# Substitutions in a minibinder against ribosomal protein bL9

The target, large ribosomal subunit protein bL9 from Dichelobacter nodosus: MEIILLDRVHGLGSLGDKVRVKSGYARNYLIPNGKATEAIPSKIAEFEARRKELEEKQAQRLAASAQRAESLNGKILTVFAKAGDEGKLFGSVGTQQIVAAAEQQGLQLERQEVMMPHGTIRELGEYVVDLKLYGDIEAQVTVRVVVAE

The starting binder, 93 residues long: GDDEDEGELTEGQIEELEILERRRQLLAKAALALLLAGEISQRVFMELFKIANKIRRAVLRGRVRRARRLMRKLMEAFEENGLGEDAEEALRQ

Predicted complex (target, then binder):
Amino acid sequence: MEIILLDRVHGLGSLGDKVRVKSGYARNYLIPNGKATEAIPSKIAEFEARRKELEEKQAQRLAASAQRAESLNGKILTVFAKAGDEGKLFGSVGTQQIVAAAEQQGLQLERQEVMMPHGTIRELGEYVVDLKLYGDIEAQVTVRVVVAE
Amino acid sequence: GDDEDEGELTEGQIEELEILERRRQLLAKAALALLLAGEISQRVFMELFKIANKIRRAVLRGRVRRARRLMRKLMEAFEENGLGEDAEEALRQ
Repeated sequence: MEIILLDRVHGLGSLGDKVRVKSGYARNYLIPNGKATEAIPSKIAEFEARRKELEEKQAQRLAASAQRAESLNGKILTVFAKAGDEGKLFGSVGTQQIVAAAEQQGLQLERQEVMMPHGTIRELGEYVVDLKLYGDIEAQVTVRVVVAE
Repeated sequence: GDDEDEGELTEGQIEELEILERRRQLLAKAALALLLAGEISQRVFMELFKIANKIRRAVLRGRVRRARRLMRKLMEAFEENGLGEDAEEALRQ
């Protein structure tokens, strides 16, 4: 009996693979447990329609992420902070402050999307901060740390 | 800005970077439209978009020669994926 796998099955294959197995194995285990469907024309058509739907949804999510990246790129996020001599901050600017600045400008940004591999910002100035969005989409913003008056 | 503090760019170089950034935006938009229309795969889209993002970074840093080289690479990637006419149409905007 030929079947199409709907999930990875150890020893048989991966999602979308067409394999031949004993009918009892397919009818009593694989199909009832949602691990396969019968490889007949009607079920093949159903699988291909479902695959196409999933791929389209993934493409839409990726496109939305890329569109958000384009709207974020080149934005200046202004953070006001208290500073002492030589422009050193009394505190620091981290992911929380950057996200808060983005929210004040009506931009969607989450803490986990803000990449700060070298730690927090401790001095006044402008800093290019990398973002990593859904689908490994990369973006950058400029964080402008200015003295609070 | 930042670019001017690290070595002054000529007026011609600044204009070229602006043109390259505009072209990058048009090509990225075209790649997005192709993805949404189902005319390219996610893999092809990511290939194009990653190059576009490298151009943006080069422009931001004032790296004129690098941005120019990456723009040629992006155009070549469009062509190799059968999208040469789509790229040319996008750039006519």

The site spans a target helix, with its small alanines and Leu62, and a neighbouring strand bearing Ile137 and Glu138. The binder's first helix lays Leu32, Leu35 and Leu36 against the target helix and pairs Arg24 with target Glu70. Its second helix contributes Gln42, Phe45, Met46 and Phe49, and farther along, Arg57 forms a salt bridge with target Glu138.

All structures and binding effects here are model predictions, so experiments might show something different. Each design is built on the best one so far, called the parent, and compared with it.

## Design 1: F49Y and R57K

The interaction made by the F49Y and R57K variant is predicted to keep about the strength of the parent. On the second helix, Tyr49 stays against target Ile137 but trades the phenylalanine's contacts with target Ala66 and Glu70 for a hydrogen bond to the backbone of target Glu138. Lys57 keeps the salt bridge but leaves target Gln140. Gains and losses may cancel, and the parent stays.

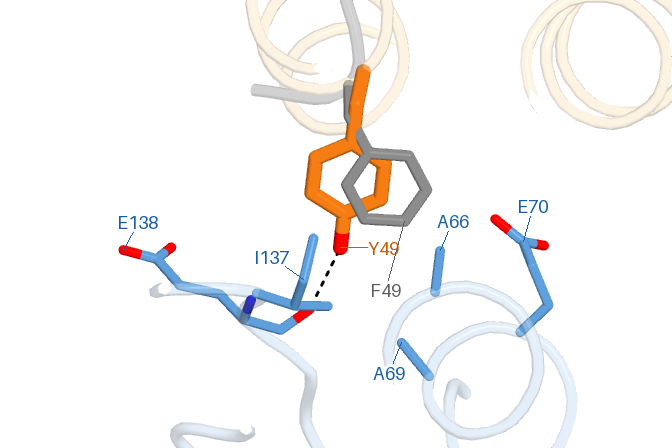
F49Y, with the old side chain in gray, the new one in orange, and target residues including Ala66, Glu70, Ile137 and Glu138 in blue. These views use one predicted model apiece and draw its polar contacts as dashes; the description keeps to bonds found in a majority of the models.

## Design 2: L32H and R57H

Grafting L32H and R57H onto the parent leaves its modelled grip about unchanged. His32 hydrogen-bonds to the backbone of target Ala63 but loses the leucine's contact with target Gln67, while His57 gives up the salt bridge. New hydrogen bonds from binder Asn53 to target Asn73 and Glu138 may compensate. Neither substitution is kept.

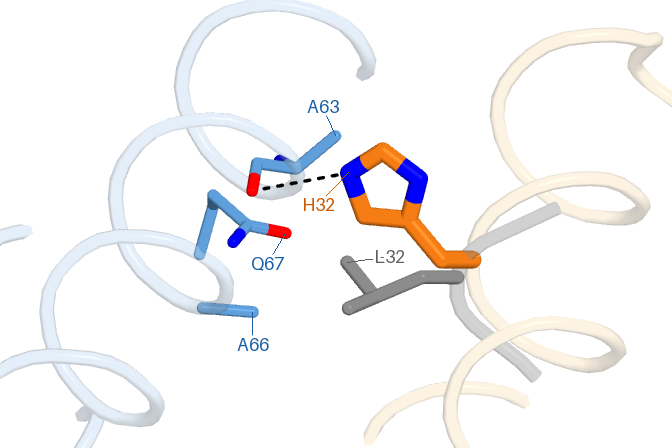
L32H beside target Ala63, Ala66 and Gln67.

## Design 3: L35P

In the presence of L35P, predicted binding appears diminished. Leu35 rests against target Ala59, Leu62 and Ala63, whereas proline makes no lasting contact. Proline also lacks the backbone NH that helices rely on, and a local distortion could explain why binder Leu32 leaves target Ala63. The parent stays.

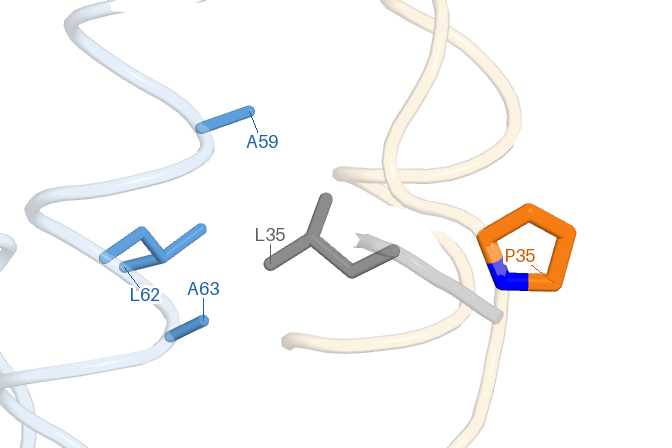
L35P opposite target Ala59, Leu62 and Ala63.

## Design 4: A28G and L32Y

For A28G with L32Y, the direction of predicted binding is steeply downward. Gly28 loses the alanine's faint contact with target Glu70, and Tyr32 keeps target Gln67 but loses Ala63. Glycine may destabilize the first helix, and tyrosine may be too bulky here. The effects cannot be separated, and both substitutions are dropped.

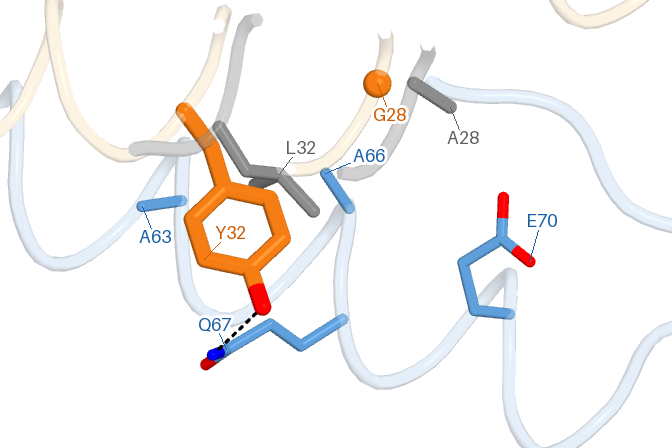
L32Y and A28G with target Ala63, Ala66, Gln67 and Glu70.

## Design 5: R24N and N53Y

According to the prediction, R24N and N53Y make the binder worse at holding the target. Short, neutral Asn24 loses the salt bridge to target Glu70. Tyr53 lies against target Asn73, Glu138 and Ala139, a patch the asparagine only grazes, but the added contact apparently does not make up the loss. The parent stays.

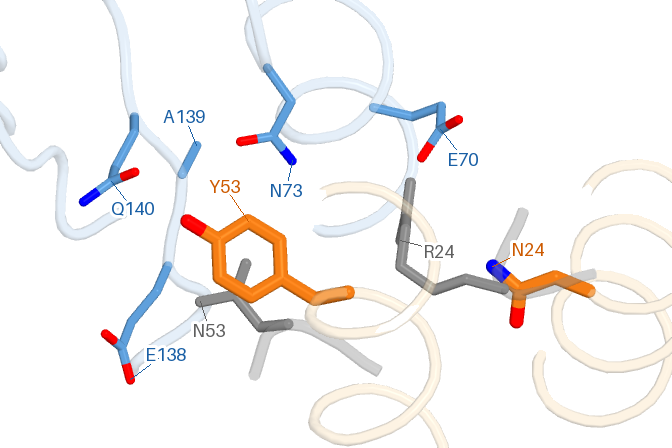
N53Y and R24N with target Glu70, Asn73, Glu138 and Ala139.

## Design 6: N53Q and R57K

Here N53Q and R57K are examined, and computed binding is enhanced. One methylene longer than asparagine, Gln53 turns a glancing contact into a hydrogen bond with the backbone of target Glu138. Lys57 preserves the arginine's contacts with target Glu138 and Gln140, although binder Arg56 loses its hydrogen bond to target Asn73. The new backbone bond is a plausible cause, but neither substitution is tested alone. This design becomes the parent.

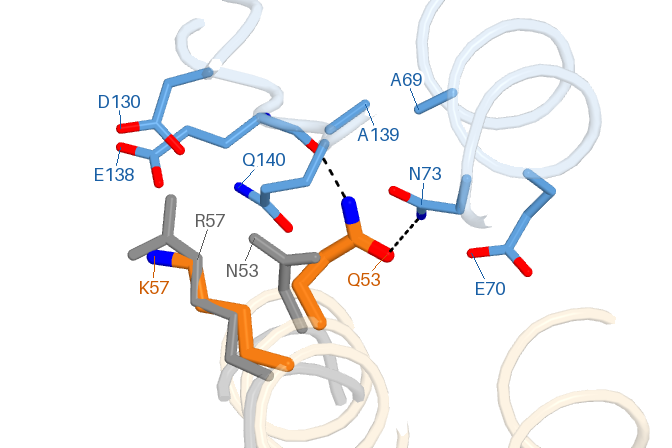
R57K and N53Q near target Asn73, Asp130, Glu138 and Gln140.

## Design 7: F49Y and K57R

With F49Y and K57R, the modelled interaction gains strength over the parent. Tyr49 keeps the ring's contacts with target Ala66, Glu70 and Ile137 and adds a hydrogen bond to that glutamate. The restored Arg57 leaves target Gln140, but its broad charged group pairs with target Asp130 as well as Glu138. Tyrosine sits differently here than in design 1, so its value may depend on its neighbours. Both substitutions carry forward.

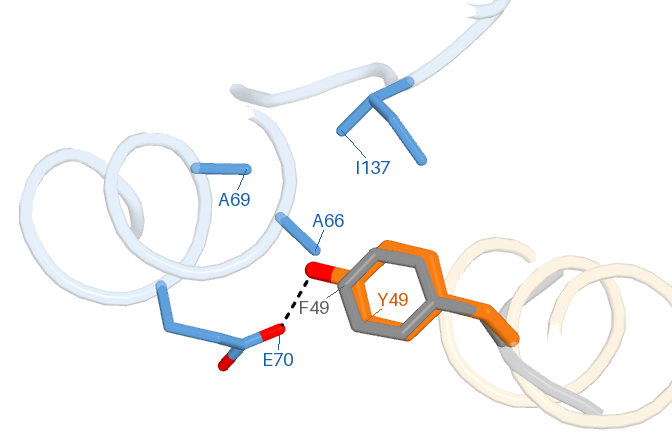
F49Y among target Ala66, Ala69, Glu70 and Ile137.

## Design 8: R24W and L35F

Adding R24W and L35F to the parent greatly loosens its predicted grip. The binder can no longer be placed reliably, so there are no new contacts to interpret. Tryptophan cannot replace the salt bridge to target Glu70, and phenylalanine may crowd the spot where Leu35 meets target Ala63. The parent stays.

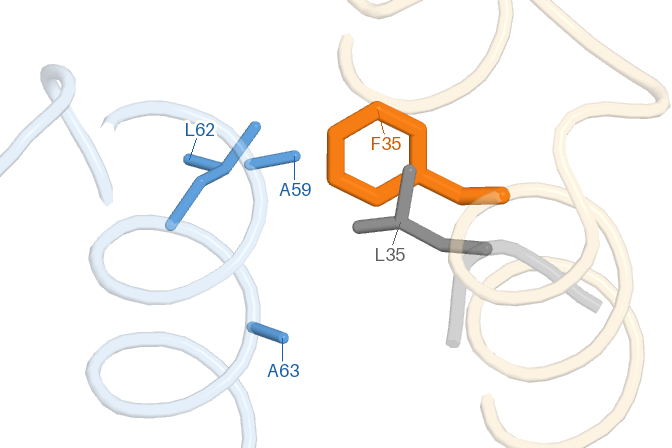
L35F with target Ala59, Leu62 and Ala63.

## Design 9: L32F and Q42G

With L32F and Q42G present, computed binding appears sharply diminished, and the bound arrangement is uncertain. In the parent, Leu32 fits against target Ala63, Ala66 and Gln67, while Gln42 lies along target Gln58, Ala59 and Leu62 and hydrogen-bonds to the backbone of target Glu55. An oversized ring, a missing side chain or both could be responsible. Neither substitution is kept.

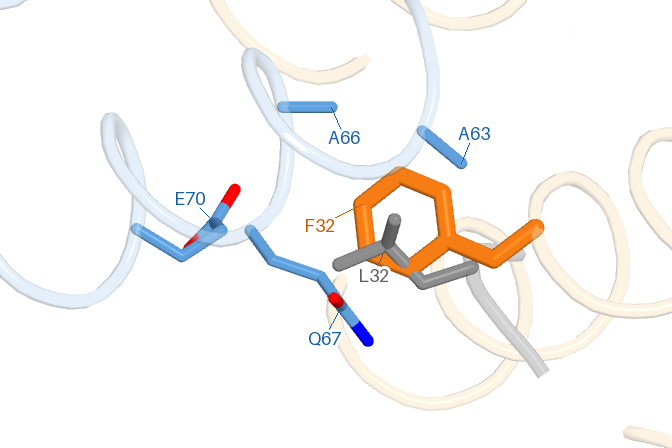
L32F with target Ala63, Ala66, Gln67 and Glu70.

## Design 10: R24Y and Y49S

For R24Y with Y49S, predicted binding moves far downward, and no dependable complex emerges. The pair replaces the binder's salt bridge and hydrogen bond partners for target Glu70, and serine is probably too small to cover target Ala66 and Ile137 as the ring does. The parent stays.

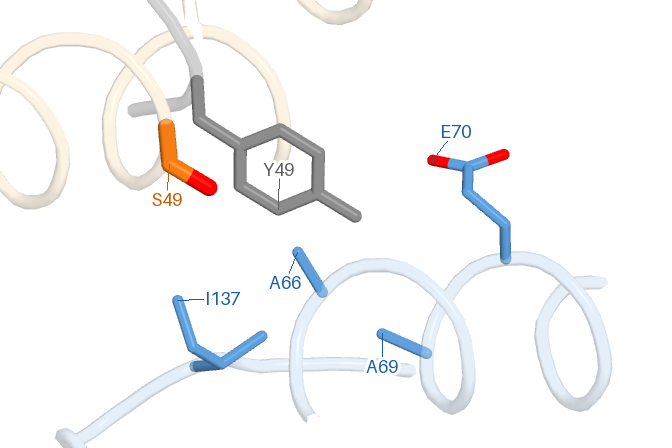
Y49S with target Ala66, Ala69, Glu70 and Ile137.

## Design 11: R24K and R57M

According to the prediction, R24K and R57M make the binder much worse at holding the target. Lys24 still pairs with target Glu70, though binder Tyr49 loses hold of that residue. Neutral Met57 touches target Gln140 in place of the salt bridges to target Asp130 and Glu138. The lost charge is a likely contributor, but the lysine may matter too. Both are dropped.

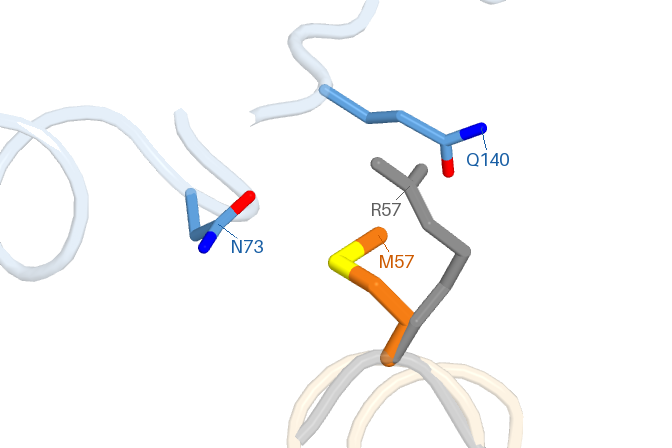
R57M near target Asn73 and Gln140, with the old binder overlaid on the new pose.

## Design 12: Q42L

Here Q42L is examined alone, and modelled binding is diminished. Early in the second helix, leucine covers the same target Gln58, Ala59 and Leu62 as glutamine but cannot hydrogen-bond to the backbone of target Glu55. Binder Leu35 also slips off target Ala63. The amide may help seat this end of the interface, and Gln42 stays.

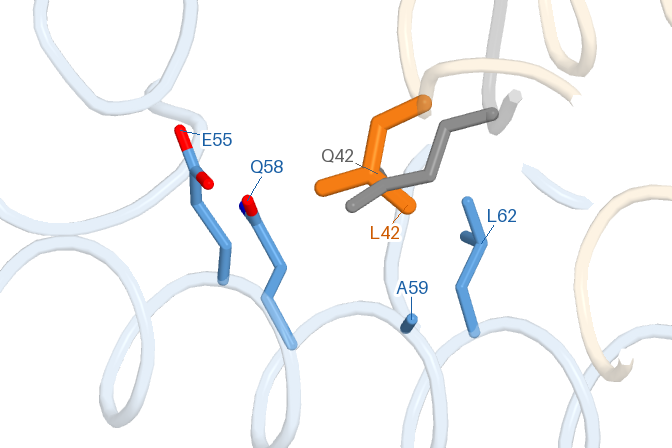
Q42L beside target Glu55, Gln58, Ala59 and Leu62.

## Design 13: A28L and F45I

The interaction made by the A28L and F45I variant is expected to lose strength against the parent. Leu28 meets target Glu70 more fully than alanine does, but Ile45 only brushes target Leu62, whereas phenylalanine covers both it and target Ala66. Binder Gln42 also loses its hydrogen bond. The missing ring may outweigh the added contact, and the parent stays.

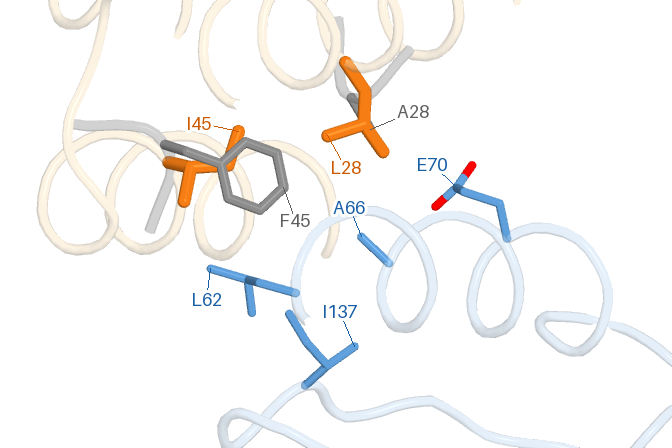
F45I and A28L with target Leu62, Ala66, Glu70 and Ile137.

## Design 14: R57Q

Grafting R57Q onto the parent severely loosens its computed grip. Glutamine hydrogen-bonds to target Asn73 but forfeits the salt bridges to target Asp130 and Glu138, and binder Leu32, Gln42 and Tyr49 lose contacts too. As a single substitution, this is the clearest sign that the acidic patch favors a positive charge in this parent. Arg57 stays.

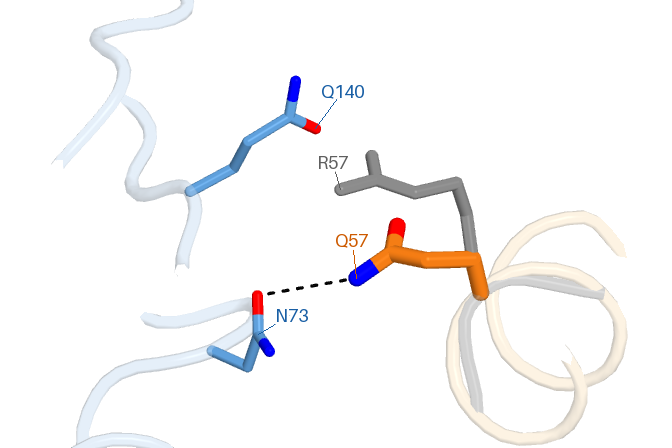
R57Q near target Asn73 and Gln140, with the old binder overlaid on the new pose.

## Design 15: L32I

In the presence of L32I, predicted binding appears enhanced. Isoleucine meets the same target Ala63, Ala66 and Gln67 as leucine, so the contacts do not explain the gain. Branching closer to the backbone may simply fit this surface better. The substitution is kept.

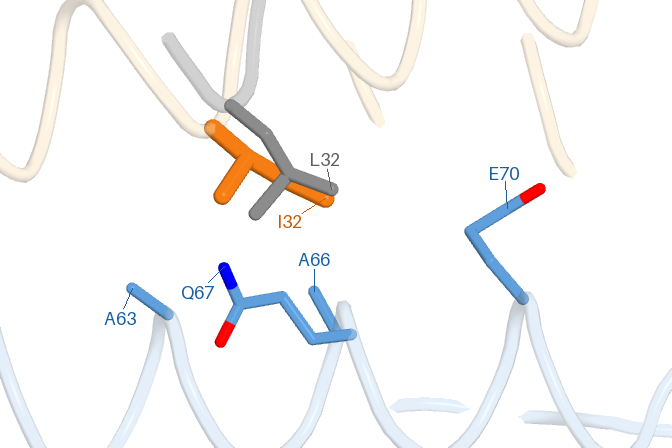
L32I beside target Ala63, Ala66, Gln67 and Glu70.

## The best design and what bL9 favors

Design 15 is the best overall: GDDEDEGELTEGQIEELEILERRRQLLAKAAIALLLAGEISQRVFMELYKIAQKIRRAVLRGRVRRARRLMRKLMEAFEENGLGEDAEEALRQ

It differs from the start by L32I, F49Y and N53Q. Its predicted binding is far better, and its interface is modelled with confidence.

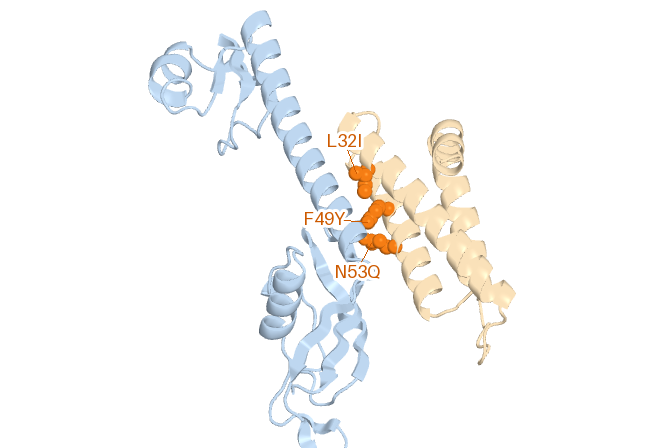
The whole final complex, with the target in pale blue, the binder in pale orange, and side chains that differ from the start as orange spheres.

Along the target helix, the predictions favor medium aliphatic side chains at binder positions 32, 35 and 36, with Phe45 and Met46 over target Leu62 and Gln42 at the edge. Positions 36 and 46 are never varied, so their roles rest on contacts alone. Position 49 suits an aromatic ring, and in the best design a tyrosine there joins Arg24 in holding target Glu70. On the strand side, the predictions favor Gln53 for reaching the backbone of target Glu138, and Arg57 for pairing with target Asp130 and Glu138.

The predictions argue most directly against proline at binder position 35, leucine at 42 and glutamine at 57, although histidine at 57 is tolerated in one early pairing. Paired substitutions also suggest avoiding large aromatic rings at 32 and 35, glycine at 28 or 42, an uncharged residue at 24, and loss of the ring at 45 or 49.